Nanobody variants against the LprI N-terminal domain-containing protein

The target is the lysozyme inhibitor LprI N-terminal domain-containing protein from Rhodobacterales.

Target sequence: MGALFCVATGAYALPNTPSERLRAFADCAGRFSALEEHQRLFDGPLSAQTARQVQFLNDLIAAMLPDAQETGREVLSWRIDAKFAQAALLQQAVFGTDNRRANRAQVLATQYIQGCRSLLPGV

Starting nanobody, numbered sequentially along the chain: QLQLVESGGGLVQAGGSMRLSCAASGFSSFAAMGWHRQAPGKQRELVAKIALGKPAYDDSVKGRFTISRDNTKNTVYLQMNSLKVEDTAVYYCAALRMGGYSFTNYWGQGTQVTVSS

Backbone model:
């Protein structure tokens, strides 16, 4: 279980250890990648804005990797897992027909993105 | 300011037809638009939604209701045919906005649909 972005509890601060910070950046890079792909279907300028946030996070990850305990392959897998998880939430929120499940997915997708926003410069 | 404005509700006899409209105003791009309804004493439930031209319906209205969207007018429609007394409810327009950092449902004020026997 990766770093739970405790978005429903207290103010989020950067995790204490380098490994936890790297996991958070990879998780958020994946989740923003999923968001960007959904936005591309509706709003090119918005998706371009989100793509810049993905690039920012990938640049941070690249800067940390030389000194990290984790391999680039491990960090890539964290990003990919997070991307698929977020894509599933977005798909269920947008296309799902079970109202409770779609509402839950929309809330969770929003909470993850809001939690990740604190890791980014203002837009 | 983003607003959803419903129209087209009212009284209709069972077996009849009615068309609801919902126009979105303000600057926004929506991932999905749709209709929910709330009958007296019941929870609000999905009736139909449309995303990327793909409609989806609650089983209770399949074959009788048709949702469509006019992207040039940012308007969603619900064509209701073969209406039943059980379709009586307040119908709410809904739109899902997926912005850069938020996913927000917007709701209209609701329009009453009453089906008499």
């Amino acid at each position: 279980m990766g770093a739970l972005f405790c978005v429903a509890t207290g103010a989020y601060a950067l995790p204490n250890t380098p490994s936890e910070r790297l996991r958070a950046f990879a998780d958020c890079a994946g989740r923003f990648s999923a968001l960007e792909e959904h936005q591309r279907l509706f709003d090119g300028p918005l998706s371009a804005q989100t793509a810049r946030q993905v690039q920012f996070l990938n640049d941070l990850i690249a800067a940390m990797l030389p000194d990290a305990q984790e391999t680039g392959r491990e960090v890539l897998s964290w990003r990919i897992d997070a991307k698929f998880a977020q894509a599933a939430l977005l798909q269920q929120a947008v296309f799902g027909t079970d109202n409770r499940r779609a509402n839950r997915a929309q809330v969770l997708a929003t909470q993850y993105i809001q939690g990740c926003r604190s890791l980014l410069p203002g837009v | 300011q983003l607003q959803l404005v419903e129209s087209g509700g009212g009284l209709v006899q069972a077996g009849g037809s009615m068309r609801l409209s919902c126009a979105a105003s303000g600057f926004s791009s929506f991932a999905a638009m749709g209709w929910h309804r709330q009958a007296p004493g019941k929870q609000r439930e999905l009736v139909a939604k449309i995303a990327l031209g793909k409609p989806a319906y609650d089983d209770s209205v399949k074959g009788r209701f048709t949702i469509s969207r006019d992207n040039t007018k940012n308007t969603v429609y619900l064509q209701m045919n073969s209406l039943k007394v059980e379709d009586t409810a307040v119908y709410y327009c809904a739109a899902l906005r997926m912005g850069g950092y938020s996913f927000t449902n917007y709701w209209g004020q609701g329009t009453q649909v009453t089906v008499s026997s």

Every structure and binding outcome described here is a computed prediction, not a measurement.

In the model, does K49->L in the nanobody's CDR2 tighten or loosen the complex?

Result: It loosens the modelled complex. K49 hydrogen bonds to the target backbone at A93, V94 and G96, whereas the leucine variant cannot be placed reliably. Leucine's side chain cannot donate hydrogen bonds, which probably explains the loss.

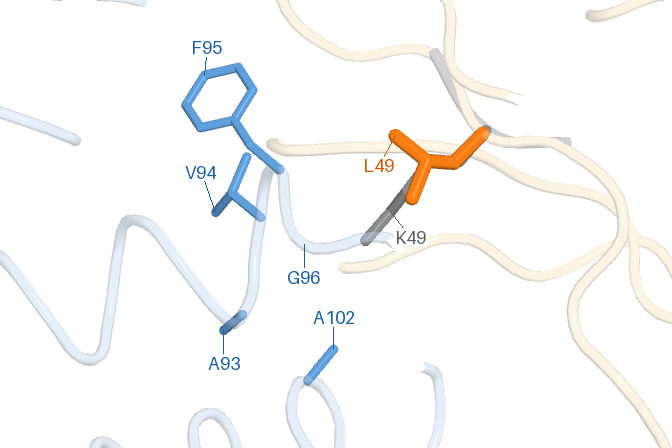
K49->L laid onto the parent's pose near target A93, V94 and G96, with the old side chain gray, the new one orange and target residues blue. These views use one predicted model apiece and draw its polar contacts as dashes; some don't hold up in repeat predictions, and the text doesn't count them.

Would N105->L in CDR3 be a gain or a loss for binding?

Result: A predicted loss. N105 hydrogen bonds to target Q106, and with leucine the model finds no convincing arrangement of the complex. The glutamine seems to need a polar partner here.

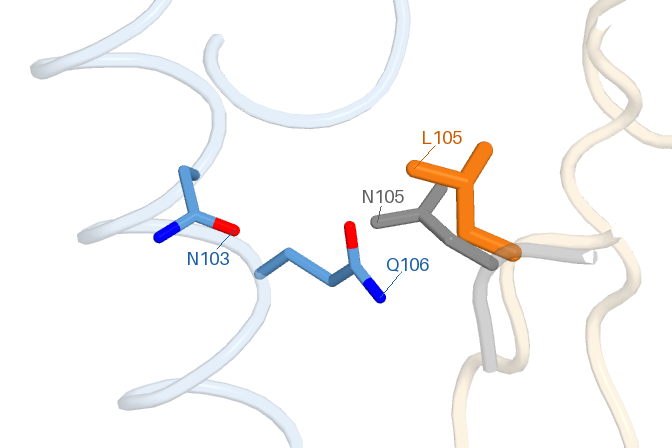
N105->L beside target N103 and Q106.

Judge the Y101->H variant in CDR3: does predicted binding drop?

Result: No, it holds about steady. Tyrosine rests against target F32, I113 and R117, with a backbone hydrogen bond to Q114. Histidine touches just Q114 and R117, while nanobody F103 picks up target A93. The smaller ring appears adequate but offers no advantage, so tyrosine stays.

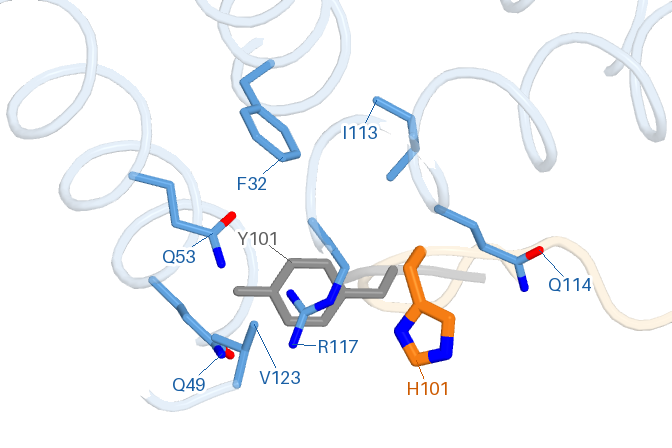
Y101->H among target F32, I113, Q114 and R117.

Does A32->G in CDR1 tighten or loosen the modelled complex?

Result: It loosens it. A32 only grazes target V94, yet the glycine variant has no dependable pose. So slight a contact does not explain the result, though glycine may make the loop too flexible.

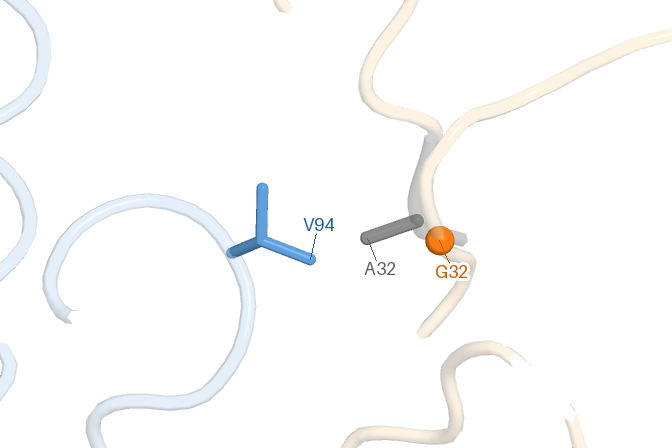
A32->G next to target V94.

Would L96->F in CDR3 be a gain or a loss for predicted binding?

Result: Neither one. Both side chains lie against target V94 and Q106. The aromatic ring fits but reaches no new partner, and the parent sequence keeps leucine.

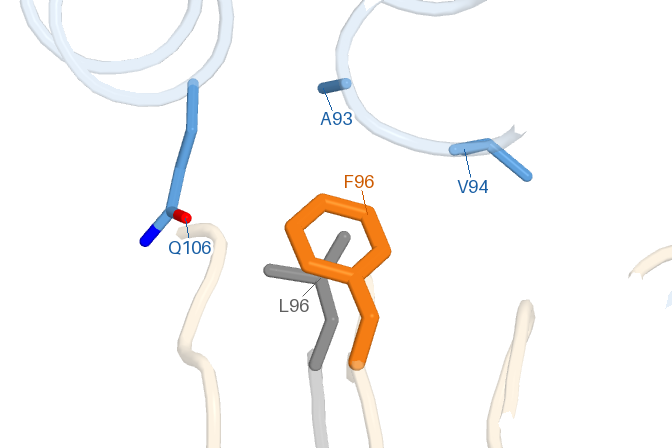
L96->F with target A93, V94 and Q106.

Judge the K49->Y variant in CDR2: does predicted binding drop?

Result: Yes, it drops sharply. Lysine's hydrogen bonds to the backbone of target A93, V94 and G96 give way to an uncertain pose. Although tyrosine has a hydroxyl, its rigid ring probably cannot stand in for a flexible chain ending in a charged amine.

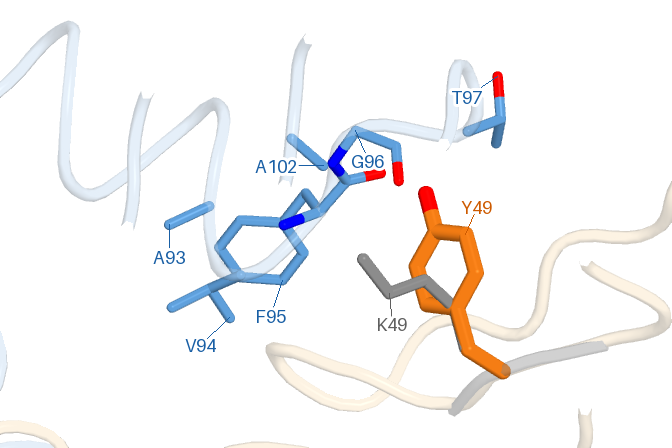
K49->Y laid onto the parent's pose near target A93, V94, F95 and G96.

In the model, does Y101->I in CDR3 tighten or loosen the complex?

Result: Neither; the modelled complex is about as stable. Isoleucine contacts target I113, Q114 and R117, gives up F32, and makes its backbone hydrogen bond to T110 instead of Q114. Nanobody F103 gains target A93, while nanobody L46 loses target N99. These shifts seem to cancel, and the replacement is not kept.

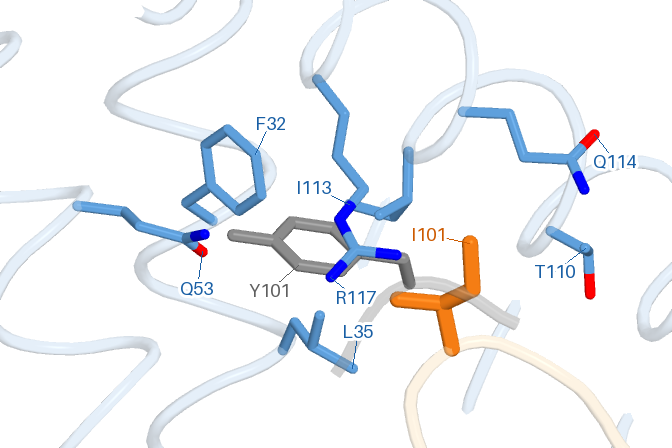
Y101->I among target F32, T110, I113, Q114 and R117.

Would G100->M in CDR3 be a gain or a loss for binding?

Result: A predicted gain. Glycine only skims target L35, Q39, L46 and I113, whereas methionine reaches Q49 and Q53 on a target helix. Nanobody Y101 trades target I113 for L120, and nanobody L52 loses target F42. The long, flexible side chain probably covers surface that glycine leaves unused. M100 joins the parent sequence.

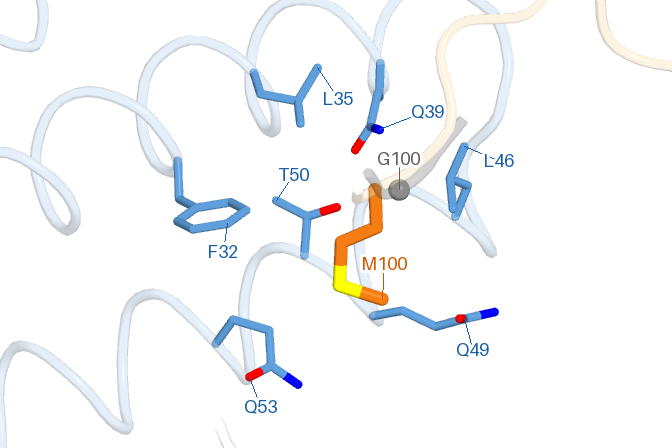
G100->M near target L35, Q39, L46, Q49 and Q53.

Judge the A56->L variant in CDR2: does predicted binding drop?

Result: No, it climbs. Alanine scarcely reaches target T97, while leucine settles against target F95, a natural partner for a hydrophobic side chain. Nanobody L52 adds target F42 and V94, and framework R44 gains a backbone hydrogen bond to target N99. Fuller burial of F95 is a likely contributor, and L56 is carried forward.

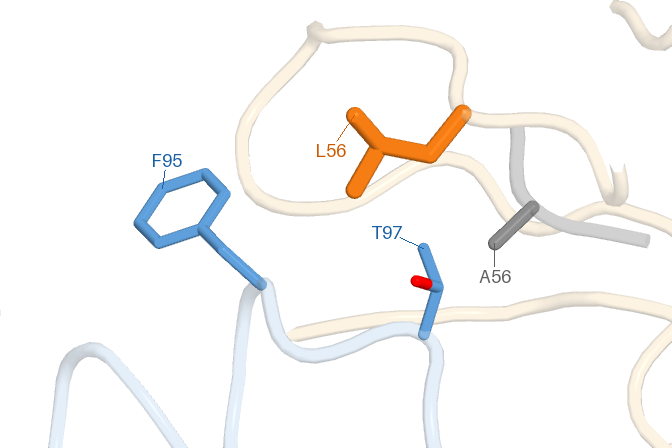
A56->L beside target F95 and T97.

Does F103->L in CDR3 tighten or loosen the modelled complex?

Result: It tightens it. Phenylalanine contacts target L35, L90, Q106, A109 and T110, with a backbone hydrogen bond to Q106. Leucine keeps L90, Q106 and A109, and its backbone bonds to both Q106 and T110. Nanobody M98 also gains contact with target Q39. The smaller side chain may let the loop sit better against the helix, and L103 enters the parent sequence.

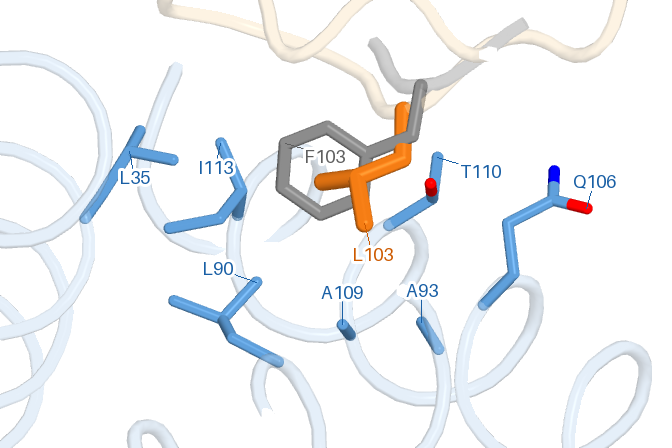
F103->L among target L35, L90, Q106, A109 and T110.

Would A31->I in CDR1 be a gain or a loss for binding?

Result: A large predicted loss. Alanine sits against target F42, and with isoleucine the model cannot settle on a binding position. There is probably too little room for a branched side chain, even a hydrophobic one.

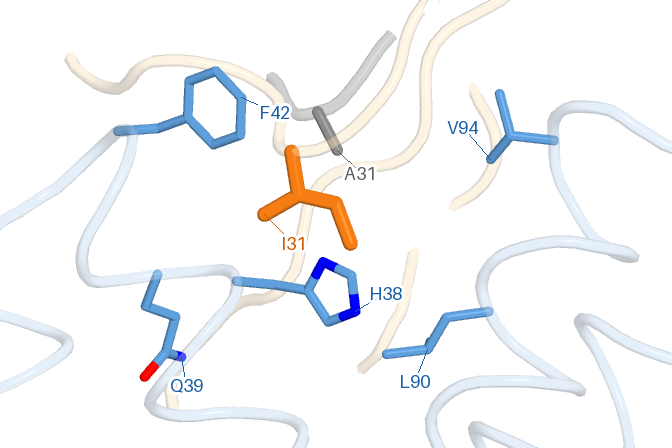
A31->I near target H38, F42 and V94.

Judge the Y101->F variant in CDR3: does predicted binding drop?

Result: No, it stays about level. In the current parent sequence, tyrosine touches target R117 and makes a backbone hydrogen bond to Q114. Phenylalanine lacks that bond but meets target F32, I113, R117 and L120. The hydroxyl appears dispensable, but with no clear gain Y101 remains.

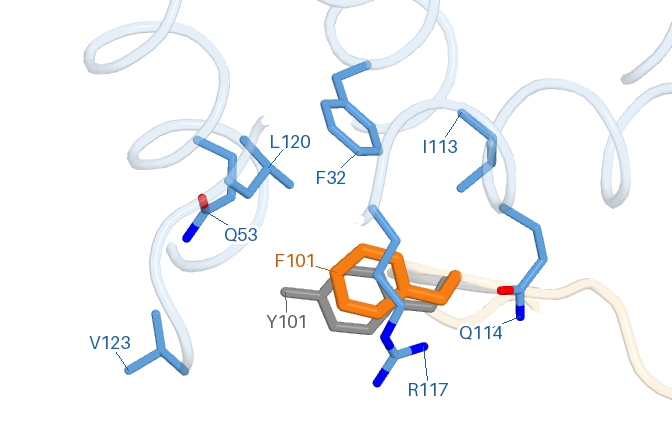
Y101->F among target F32, I113, Q114, R117 and L120.

In the model, does M98->L in CDR3 tighten or loosen the complex?

Result: Neither; predicted binding is essentially unchanged. Methionine lies along target L35, H38, Q39 and F42. Leucine contacts F42 and V94 and keeps the backbone hydrogen bond to Q39. Nanobody A31 gains target V94, while nanobody G99 loses its backbone bond to target Q39. Either hydrophobic residue seems to serve, and methionine stays.

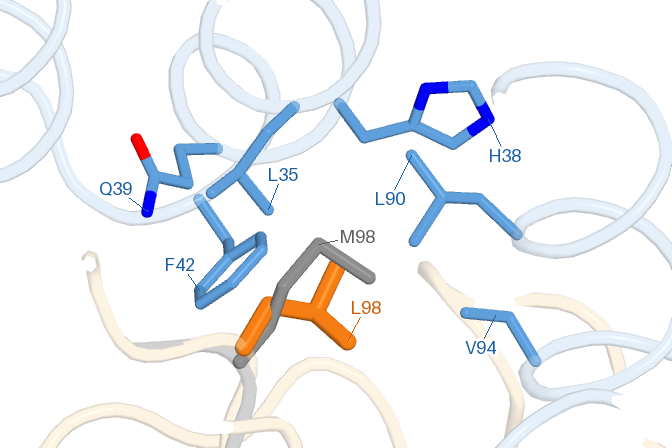
M98->L with target L35, H38, Q39, F42 and V94.

Would N105->T in CDR3 be a gain or a loss for binding?

Result: A predicted gain. Threonine preserves asparagine's hydrogen bond to target Q106, and nanobody L96 now touches that glutamine too. Unlike leucine at this position, threonine remains polar, and its compact shape may help seat the neighbouring residues. T105 is carried forward.

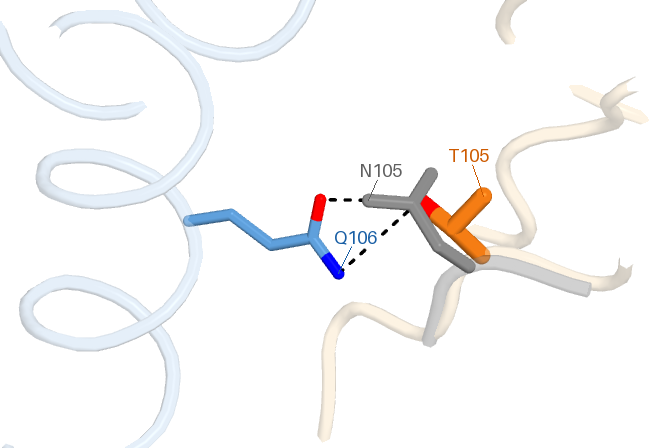
N105->T next to target Q106.

Judge the S29->R variant in CDR1: does predicted binding drop?

Result: No, it holds about steady. Both residues touch target F42 and D43, but only serine hydrogen bonds to D43. Arginine forms no modelled salt bridge with that aspartate, so its charge seems to add little. The parent sequence keeps serine.

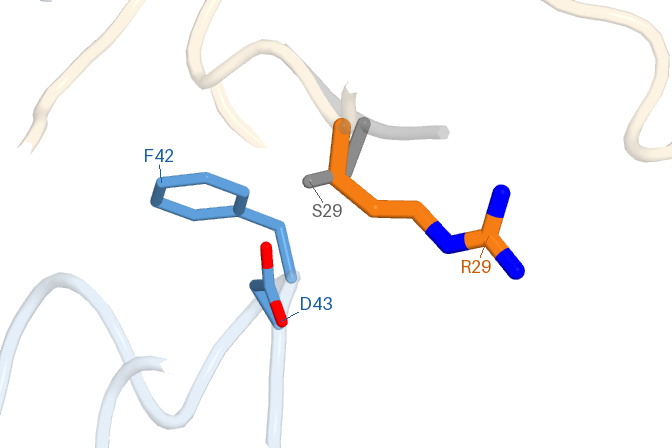
S29->R beside target F42 and D43.

Does A51->W in CDR2 tighten or loosen the modelled complex?

Result: It loosens it greatly. Tryptophan retains alanine's contacts with target V94 and F95 and adds H38, L41 and F42, while nanobody M98 gains target L90. However, nanobody L52 loses target V94 and F95, and nanobody S29 no longer rests against target F42. The bulky ring probably displaces neighbours that fit better.

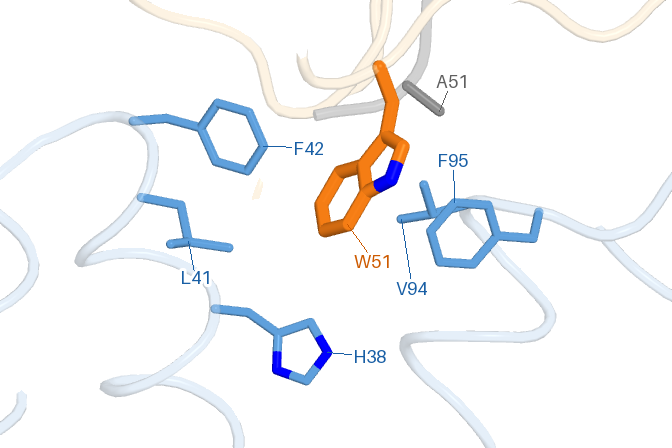
A51->W among target H38, L41, F42, V94 and F95.

The best design in the series carries A56->L/G100->M/F103->L/N105->T. It is predicted to bind far better than the starting nanobody, and its interface is modelled with confidence.

Final sequence: QLQLVESGGGLVQAGGSMRLSCAASGFSSFAAMGWHRQAPGKQRELVAKIALGKPLYDDSVKGRFTISRDNTKNTVYLQMNSLKVEDTAVYYCAALRMGMYSLTTYWGQGTQVTVSS

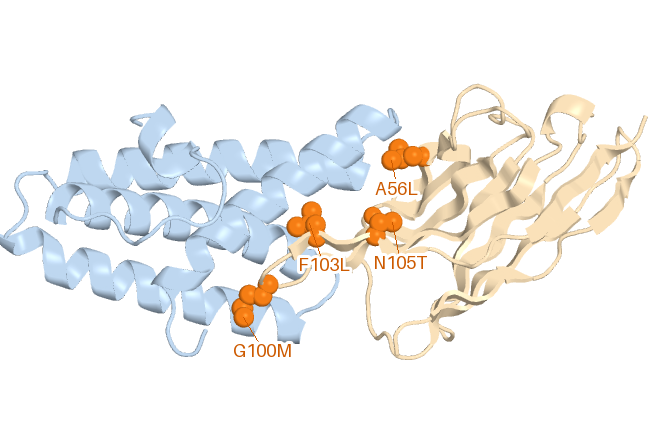
The whole final complex, with the target pale blue, the nanobody pale orange and the side chains that differ from the start as orange spheres.

What does this target want from a binder? Around target V94, F95 and G96, the predictions favor a lysine at nanobody position 49 to hydrogen bond with the backbone, and leucines at 52 and 56 to cover F95. In CDR3 they favor a long, flexible side chain at 100 reaching toward target Q49, leucine over phenylalanine at 103, and a compact polar threonine at 105 facing target Q106.

Nanobody positions 96 and 98 accept the hydrophobic alternatives tried, 101 accepts histidine, isoleucine or phenylalanine, and 29 tolerates arginine, all without predicted benefit. The predictions argue against adding bulk at nanobody A31 or A51, trimming A32 to glycine, exchanging K49 for leucine or tyrosine, and placing a nonpolar leucine at 105.